Questions about a nanobody and the helical surface it covers on a MarR-type protein

Which part of the target does this binder cover? It covers a mostly helical face with greasy patches, charged side chains of both signs, and a loop near the end of the chain. The target is an HTH marR-type domain-containing protein from Chloroflexota, and the binder is a nanobody of 112 residues. Structures and binding outcomes alike are computed by a prediction model; nothing here has been measured in a laboratory.

Target sequence: MLMGNISRLHATRADQSLEAIGLFRGQAILLMLLSHQDGLTHSEIAEKLEISPAAATKVIKRMEALHYLQRRPDPADERISRVFLEEESWTVIRQIKNAFQQIDQILLTDLSPDEKDMLIKLLNKVYANLLEQPAGPPEIQPDL
Starting nanobody: EVQLVESGGGLVQAGGSLRLSCVASGITLDGLDLAWYRQPPGNERDWVATIFYYFKFYADSVKGRFTVSRDNAKNTLYLQMNSLEPEDTATYYCWDGDNKIWGQGTLVTVSS

The predicted pose of the binder on its target:
């Protein structure tokens, strides 16, 4: 029960930090994806984010209206639209990374070096116990 | 001061497996935006996989075959590559997206 409550509190703090910079979780994840692979189609984005094509298009249009990304026609087939980051997005991408790093700092507040080391060791044991399930490791969904 | 060192490359037959390692020194990898890229001979660097907290993203060409992971105790980023194909032949680089640092690369050659 404690691990479940910690996970929910972590997610809540992450959402609060993203909202402070004007983003929802899905928008932040889209920007992180595009920071590594620009020029994706709506269908490729939907597949990589594991959301419906309609949901992907809605997020893309909203982010375009906020000037974080732009759509350009594919040079080989103008019926295909490809999605690119705007230059302004790199500042907010840094803010996303900073938000997650600050939450980690909060988690470790007032832990001594020995306590941090022990926590890591114990959490790795717990993680390994869960991986030994017959169905293999669980996939963590980004929309939490 | 900060260095990323890849290893685990080599020659492997199609259908085989390799595990690449990227060991960091001068910096802790925990919580960083980390990625693998590859550069096929005569081509530009292509993104392969990213790990950021509990999020993992993969290029379409490797999804289902490659797995990115991180061992914070060893300060090491991994790329497990299964079902290798000749098209996977490239120099593989680890990338620290927060500090903007590349590793030196490790060559993977997949023969038919």
């Amino acid at each position: 029960m404690l691990m479940g409550n910690i996970s929910r509190l972590h997610a809540t703090r992450a959402d609060q930090s993203l909202e402070a910079i004007g983003l929802f979780r899905g928008q932040a994840i889209l920007l992180m994806l595009l920071s590594h692979q620009d020029g994706l189609t709506h269908s490729e984005i939907a597949e990589k984010l594991e959301i419906s094509p309609a949901a992907a298009t809605k997020v893309i249009k909203r982010m375009e209206a906020l000037h974080y990304l732009q759509r350009r026609p594919d040079p080989a087939d103008e019926r295909i639209s490809r999605v690119f980051l705007e230059e302004e997005s790199w500042t907010v991408i840094r803010q996303i990374k900073n938000a997650f790093q600050q939450i980690d700092q909060i988690l470790l507040t007032d832990l001594s070096p020995d306590e941090k080391d022990m926590l890591i060791k114990l959490l790795n044991k717990v993680y390994a116990n869960l991986l030994e399930q017959p169905a293999g490791p669980p996939e963590i969904q980004p929309d939490l | 001061e900060v260095q990323l060192v890849e290893s685990g490359g080599g020659l492997v037959q199609a259908g085989g497996s390799l595990r690449l390692s990227c060991v960091a020194s001068g910096i802790t990898l925990d919580g960083l935006d980390l990625a693998w890229y590859r550069q096929p001979p005569g081509n530009e660097r292509d993104w392969v996989a990213t790990i950021f907290y509990y999020f993992k993203f993969y290029a379409d060409s490797v999804k289902g075959r490659f797995t990115v992971s991180r061992d914070n105790a060893k300060n090491t980023l991994y790329l497990q590559m299964n079902s290798l194909e000749p098209e996977d032949t490239a120099t593989y680089y680890c990338w620290d997206g927060d500090n903007k640092i590349w590793g030196q690369g490790t060559l993977v050659t997949v023969s038919s």

How does the starting design sit there? Numbering runs sequentially along each chain. In the model, the binder's CDR2 carries much of the contact: F52, Y53, F55 and F57 lie against target residues that include I29, M32, L33 and F100. Binder D33 in CDR1 and D98 in CDR3 both form salt bridges with the target's K97. Framework residue D60 pairs with the target's K48, though the target's E44 and E47 are close by with the same charge as D60. This design is the first current lead.

1. Does F57I/Y58F improve binding to the target? No, it is predicted to make binding much worse, and the current lead stays. Both positions are in CDR2. F57 packs against the target's I29 and L33, while Y58 hydrogen-bonds to the target's K48 through its backbone. With both changes the model no longer settles on a trustworthy placement, so the new contacts are unknown. Isoleucine is still greasy but lacks the aromatic ring, which may matter; the pair cannot show which change does the harm.

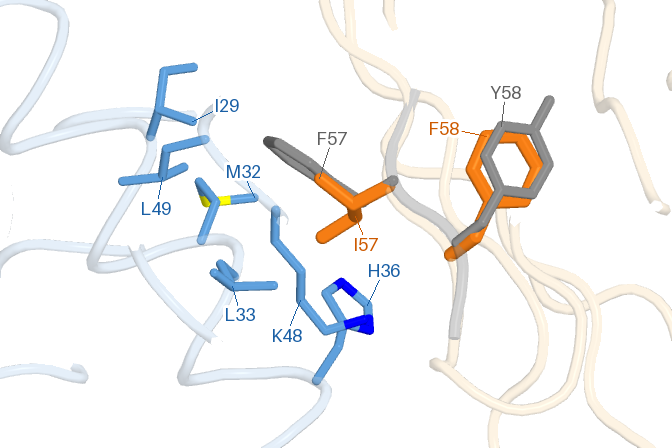
Close-up of F57I/Y58F, with the old side chains in gray, the new ones in orange and target residues I29, M32, L33, H36, K48 and L49 in blue. Throughout, dashed lines are the polar contacts of just the one model drawn; a bond that most other predictions lack is treated as absent in the text.

2. I'd be very thankful if you could tell me whether the Y53R/D98G variant loses or gains affinity relative to the current lead. It loses affinity by a wide margin, according to the prediction, and is not kept. Y53, in CDR2, packs on the target's F100 and D104 and hydrogen-bonds to D104 and to the backbone of F100. D98, in CDR3, forms a salt bridge with the target's K97. The variant gets no reliable placement. Glycine cannot keep that salt bridge, a likely cost, but the share of each change is unknown.

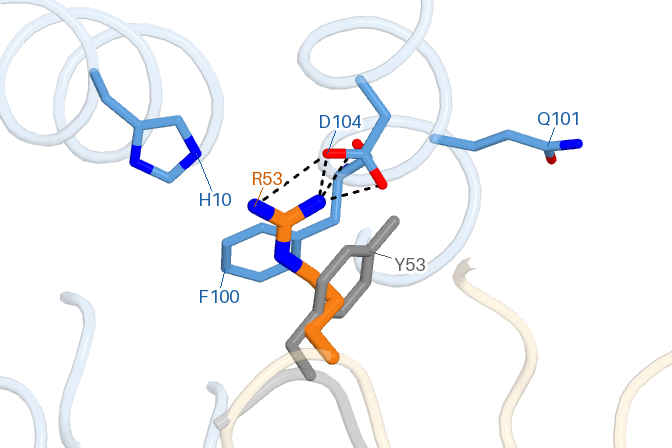
Close-up of Y53R, with target residues H10, F100, Q101 and D104.

3. Is the interaction with the target likely to be reinforced by Y53W/F57D? No, it is likely undermined, and severely; the current lead is unchanged. Both changes fall in CDR2. Y53 offers the target's F100 and D104 both packing and hydrogen bonds, and F57 rests on the target's I29 and L33. No dependable arrangement is predicted for the variant. A charged aspartate is probably a poor match for those two greasy residues, though the tryptophan may contribute to the loss as well.

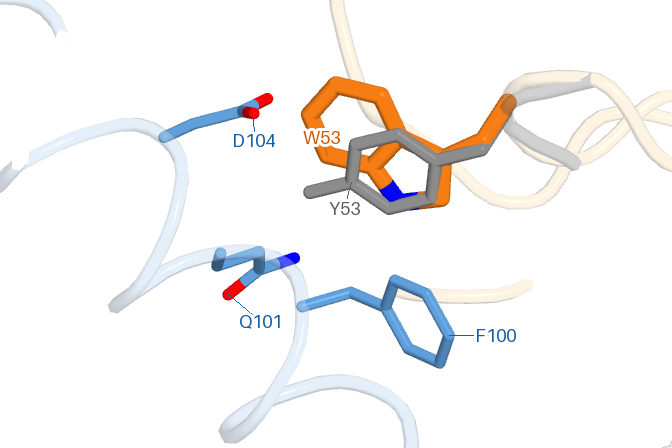
Close-up of Y53W, laid onto the earlier design's pose, with target residues F100, Q101 and D104.

4. Would you be so kind as to tell me whether the F57R variant binds the target more tightly or more loosely than the current lead does? Far more loosely, by prediction, so the lead stands. This step changes one residue, so the loss belongs to it. F57 in CDR2 packs on the target's I29 and L33, and with arginine there the model finds no placement it trusts. The likely reason is that a long, positively charged side chain suits that greasy spot badly.

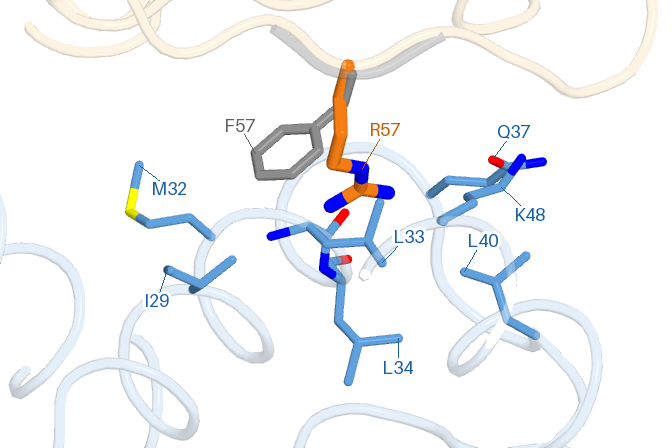
Close-up of F57R, laid onto the earlier design's pose, with target residues I29, M32, L33, L34, Q37, L40 and K48.

5. If you have time, could you check whether D33Y/F57L gives the target a stronger partner than the current lead? No, a much weaker one is predicted, and it is set aside. D33, in CDR1, packs on the target's M32, H36 and K97, hydrogen-bonds to H36 and forms a salt bridge with K97. F57, in CDR2, packs on the target's I29 and L33. The variant's pose is too uncertain to read. Tyrosine has no negative charge to offer K97, which probably hurts, but leucine's part cannot be separated.

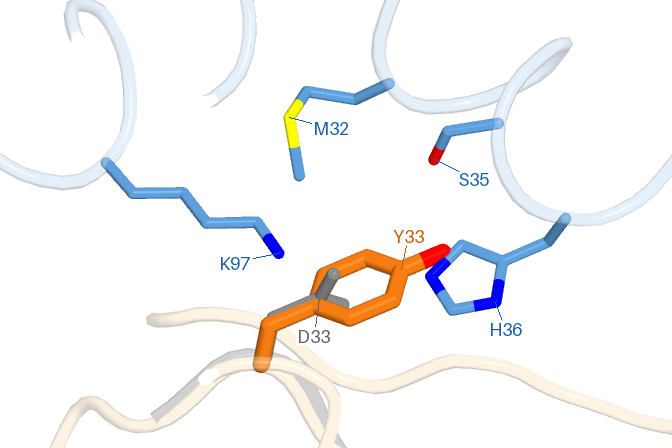
Close-up of D33Y, laid onto the earlier design's pose, with target residues M32, S35, H36 and K97.

6. Does Y54S/K100R reduce the binder's affinity for the target? No, it is predicted to raise it, and the variant becomes the current lead. Y54, in CDR2, only brushes the target's H10, I140 and Q141, and the serine that replaces it has no lasting contact. K100, in CDR3, has none before the change, and R100 has none after it. The contacts therefore do not explain the gain, and neither change can be given the credit.

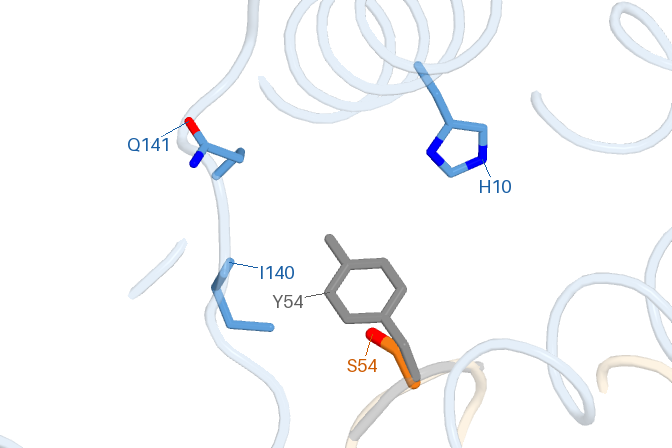
Close-up of Y54S, with target residues H10, I140 and Q141.

7. Does F55Y improve binding to the target? Yes, the prediction improves, and Y55 is carried forward. In the lead, F55 in CDR2 packs on the target's I29. Y55 keeps that contact, adds packing on the target's P142 and D143, and hydrogen-bonds to the backbone of D143. Elsewhere, binder D98 loses its salt bridge with the target's K97. A plausible reason for the gain is that tyrosine stays aromatic while adding a polar group that can hydrogen-bond to the loop.

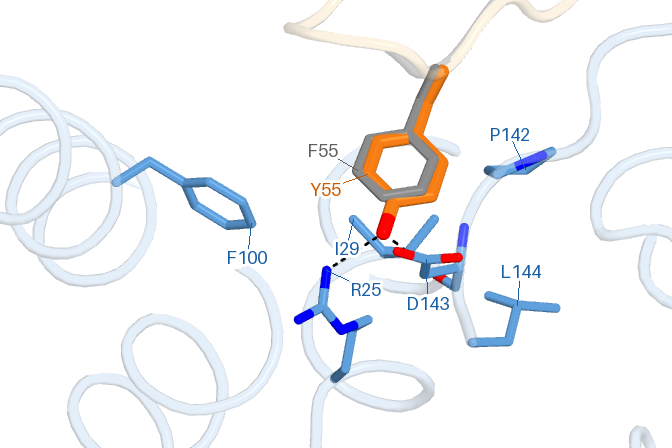
Close-up of F55Y, with target residues R25, I29, F100, P142, D143 and L144.

8. Could you tell me whether the D33L/Y58V variant loses or gains affinity relative to the current lead? It loses affinity heavily in the model's estimate and is not adopted. D33 in CDR1 still hydrogen-bonds to the target's H36 and pairs with its K97, while Y58 in CDR2 bonds to the target's K48 through its backbone. The variant has no pose worth interpreting. Leucine cannot supply the negative charge that faces K97, a probable cost, but the valine may share the blame.

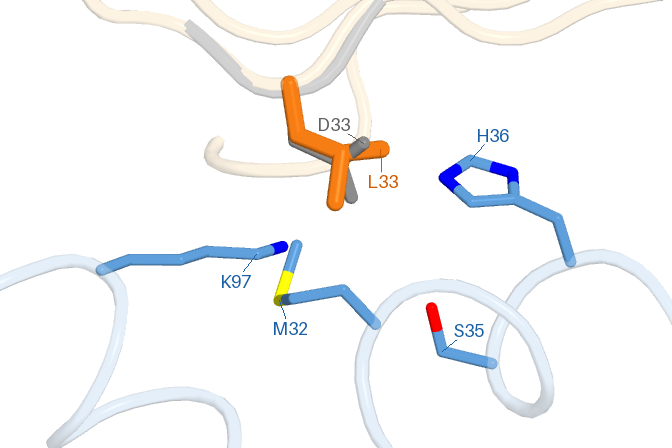
Close-up of D33L, laid onto the earlier design's pose, with target residues M32, S35, H36 and K97.

9. Is the interaction with the target likely to be reinforced by Y53S? No, it is likely undermined: the prediction is worse, though not drastically so, and Y53 stays. This CDR2 tyrosine packs on the target's F100 and D104, and hydrogen-bonds to D104 and to the backbone of F100. S53 keeps only some packing on F100. Serine is small and has no ring, which probably explains why so much of the contact disappears.

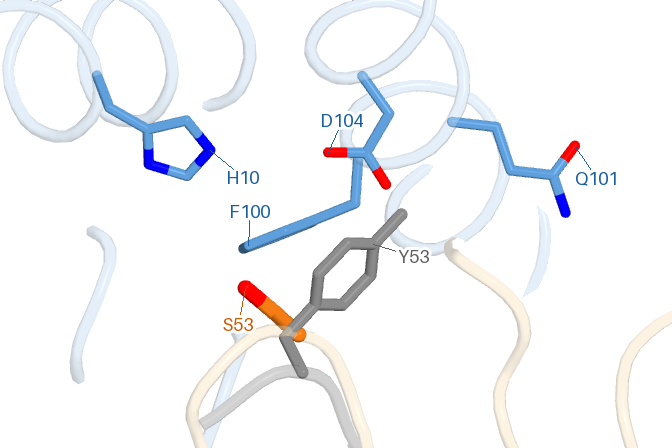
Close-up of Y53S, with target residues H10, F100, Q101 and D104.

10. Does the Y58F variant bind the target more tightly or more loosely than the current lead does? Neither; it is expected to bind about as well, and the lead keeps its tyrosine. Y58 in CDR2 reaches the target's K48 through its backbone, and F58 makes the same bond. That fits the result, since the change touches only the side chain. It also suggests that Y58F was not the main problem when it was paired with F57I, although the lead has changed since then.

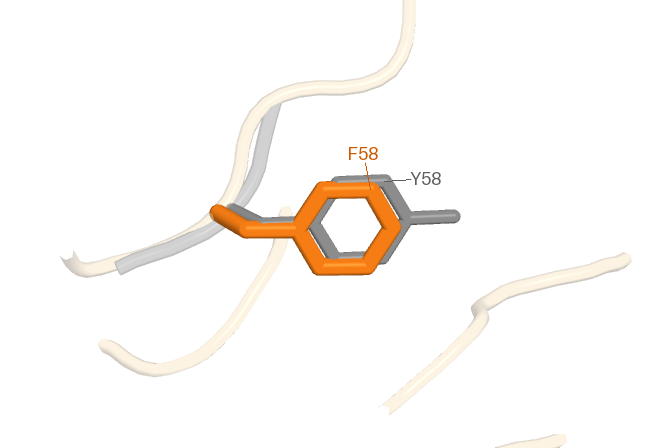
Close-up of Y58F, where no target residue is close enough to be drawn.

11. Could you check whether F57Y gives the target a stronger partner than the current lead? No, a far weaker one is predicted, and F57 remains. In this lead, F57 packs on the target's I29, L33, K48 and L49. Tyrosine keeps the ring, yet the model loses any confident placement. The added polar group may be unwelcome among those greasy side chains, but without a reliable pose that remains an inference.

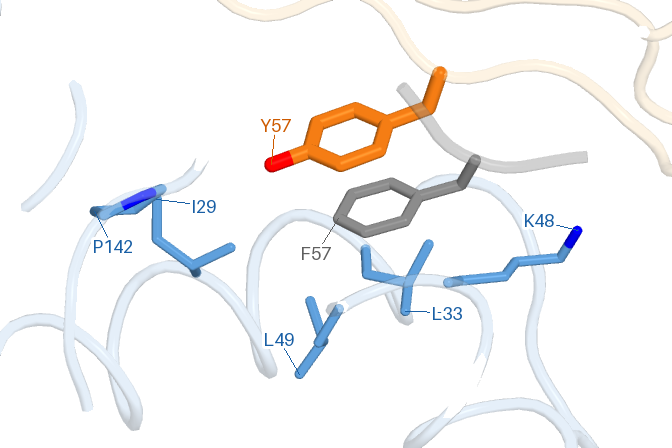
Close-up of F57Y, with target residues I29, L33, K48, L49 and P142.

12. Does D33T/D98W reduce the binder's affinity for the target? Yes, it is predicted to reduce it greatly, so the lead does not move. D33 in CDR1 holds the target's H36 and K97, and D98 in CDR3 now hydrogen-bonds to the target's Q101. No credible pose comes back. Threonine is polar but uncharged, so the salt bridge with K97 cannot survive, which probably counts against it. How much the tryptophan adds is unknown.

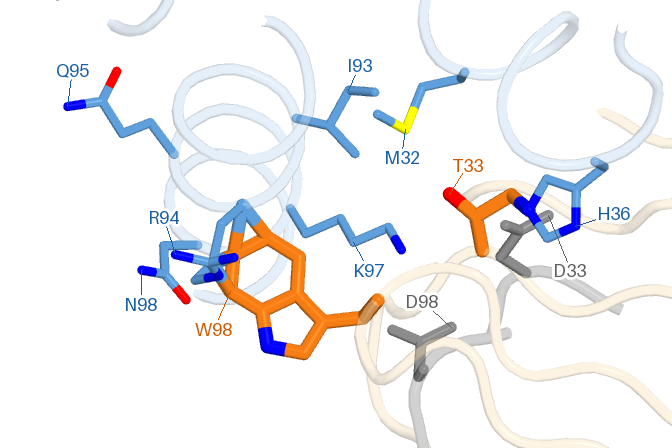
Close-up of D33T/D98W, with target residues M32, H36, I93, R94, Q95, K97 and N98.

13. Does F57Y/D98S improve binding to the target? No, binding is predicted to become much worse, and neither change is kept. F57 in CDR2 packs on the target's I29, L33, K48 and L49, while D98 in CDR3 hydrogen-bonds to the target's Q101. Once more the model cannot place the variant with confidence. F57Y alone already brings a large predicted loss on this same lead, so it may account for the failure here. The step says little about serine at position 98.

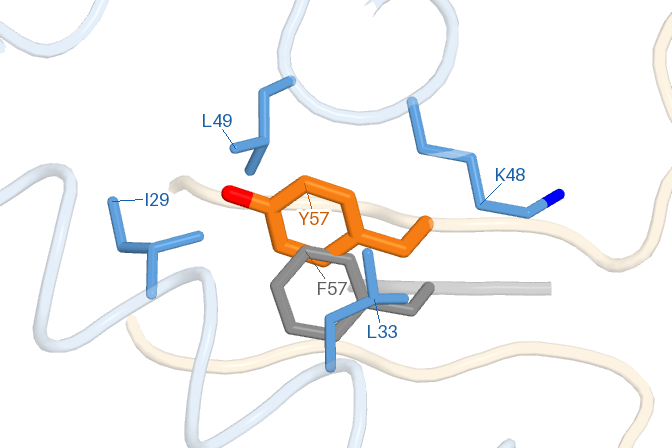
Close-up of F57Y, with target residues I29, L33, K48 and L49.

14. Does the S54T/F57L variant lose or gain affinity relative to the current lead? It loses a great deal in the prediction and is dropped. Both positions are in CDR2. S54 grazes the target's P142, whereas T54 grazes H10. F57 touches the target's I29, L33, K48 and L49, but L57 keeps only L33. Binder Y53 gains packing and a hydrogen bond with H10 but loses its bond to the backbone of F100, and binder K63 loses its salt bridge with E47. Leucine's lack of a ring may explain the thinner packing, though threonine is not cleared.

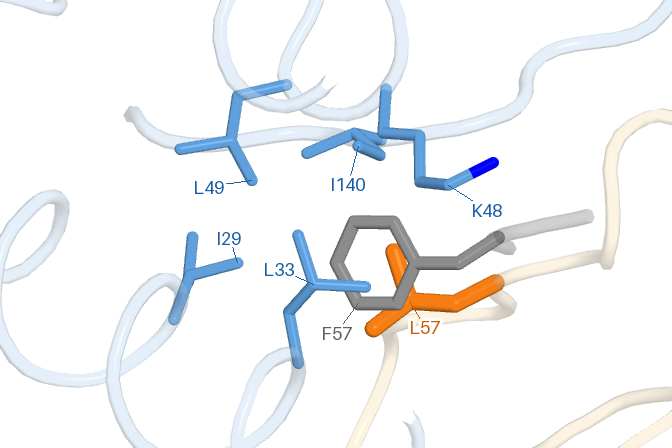
Close-up of F57L, with target residues I29, L33, K48, L49 and I140.

15. Is the interaction with the target likely to be reinforced by G97D/D98Y? No, it is likely to be badly undermined, and the lead is retained. Both residues sit in CDR3: G97 hydrogen-bonds to the target's K97 through its backbone, and D98 hydrogen-bonds to the target's Q101. The variant has no trustworthy pose. Glycine has no side chain, so any replacement needs extra room, a possible difficulty here. The two changes cannot be told apart.

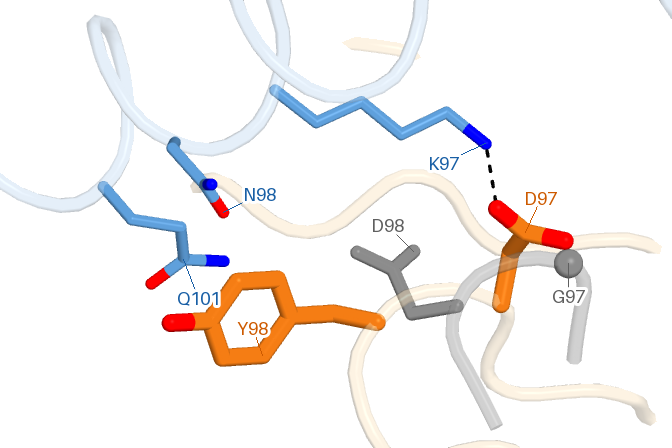
Close-up of G97D/D98Y, with target residues K97, N98 and Q101.

16. Would the F57D variant bind the target more tightly or more loosely than the current lead does? Much more loosely, unfortunately, by prediction, so F57 stays. The phenylalanine packs on the target's I29, L33, K48 and L49, and no reliable placement remains with aspartate. A negative charge probably sits badly beside so many greasy groups, even with K48 near. This single change is damaging by itself, which leaves the earlier Y53W, tried alongside it, without a clear verdict.

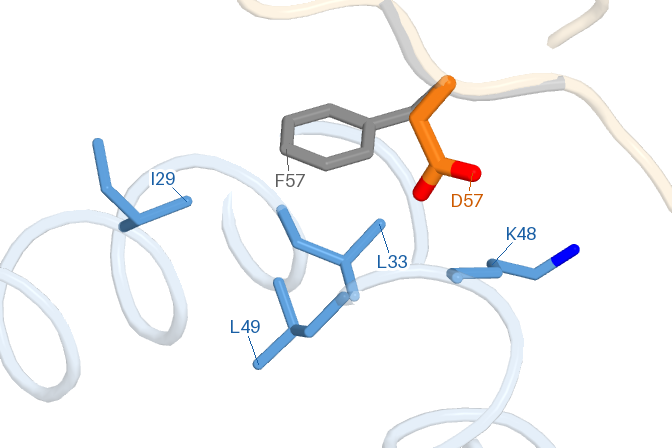
Close-up of F57D, laid onto the earlier design's pose, with target residues I29, L33, K48 and L49.

17. Does L29S/K56Y give the target a stronger partner than the current lead? Yes, a stronger one is predicted, and both changes are carried forward. L29 in CDR1 and K56 in CDR2 have no lasting target contact beforehand. S29 still has none, but Y56 packs on the target's P142, a reasonable match for an aromatic ring. Elsewhere, binder L32 gains packing on F100 and Q101, and F52 on I29. D33 loses its packing on M32 and H36, and Y53 its bond to the backbone of F100. The gain belongs to the pair.

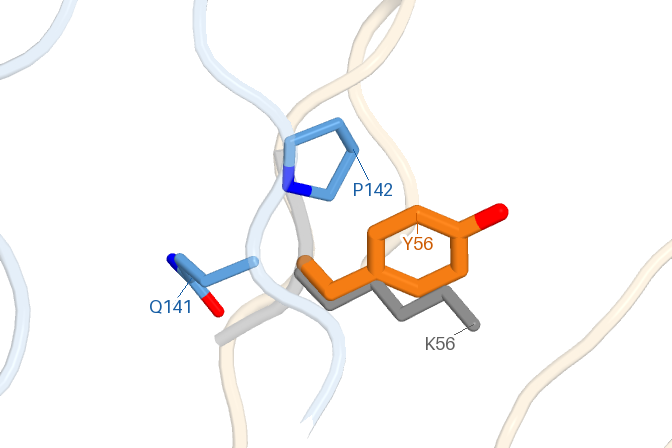
Close-up of K56Y, with target residues Q141 and P142.

Which design comes out best overall? The one from step 17, which is predicted to be far better than the start. It carries L29S, Y54S, F55Y, K56Y and K100R.

Final nanobody: EVQLVESGGGLVQAGGSLRLSCVASGITSDGLDLAWYRQPPGNERDWVATIFYSYYFYADSVKGRFTVSRDNAKNTLYLQMNSLEPEDTATYYCWDGDNRIWGQGTLVTVSS

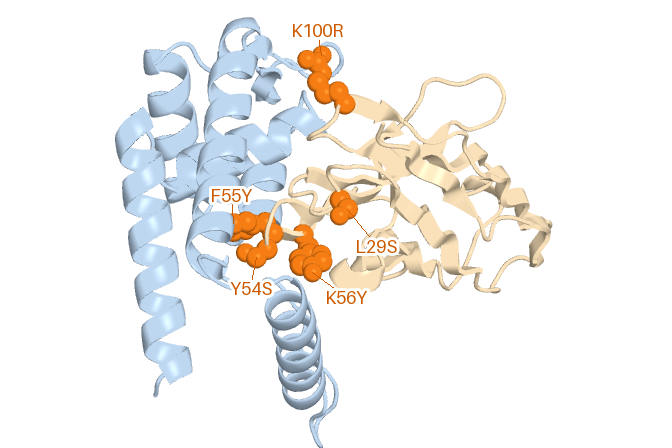
The whole final complex, with the target in pale blue, the binder in pale orange and the side chains that differ from the start as orange spheres.

What does this target want from a binder? Above all, the predictions favor phenylalanine at position 57, against the target's I29, L33 and L49. Arginine, aspartate and tyrosine each fail there alone, and isoleucine and leucine fail in company, so charge, added polarity and loss of the ring are all best avoided.

At position 53 they favor a tyrosine, which in the final model packs on F100 and bonds to H10 and D104; serine is worse, while arginine and tryptophan were tried only alongside other changes. Near the target's P142, aromatic side chains look useful: tyrosine at 55 helps by itself, although its bond to D143 is absent from the final model, and tyrosine at 56 helps together with L29S.

An acidic residue at 33 seems worth keeping for the target's K97 and H36, but every replacement came with another change. The same doubt covers G97 and D98, and D98 has no listed contact in the final model. Position 58 tolerates phenylalanine, since its bond to K48 comes from the backbone. The gain from Y54S/K100R remains unexplained, so it is better treated as an observation than as a rule.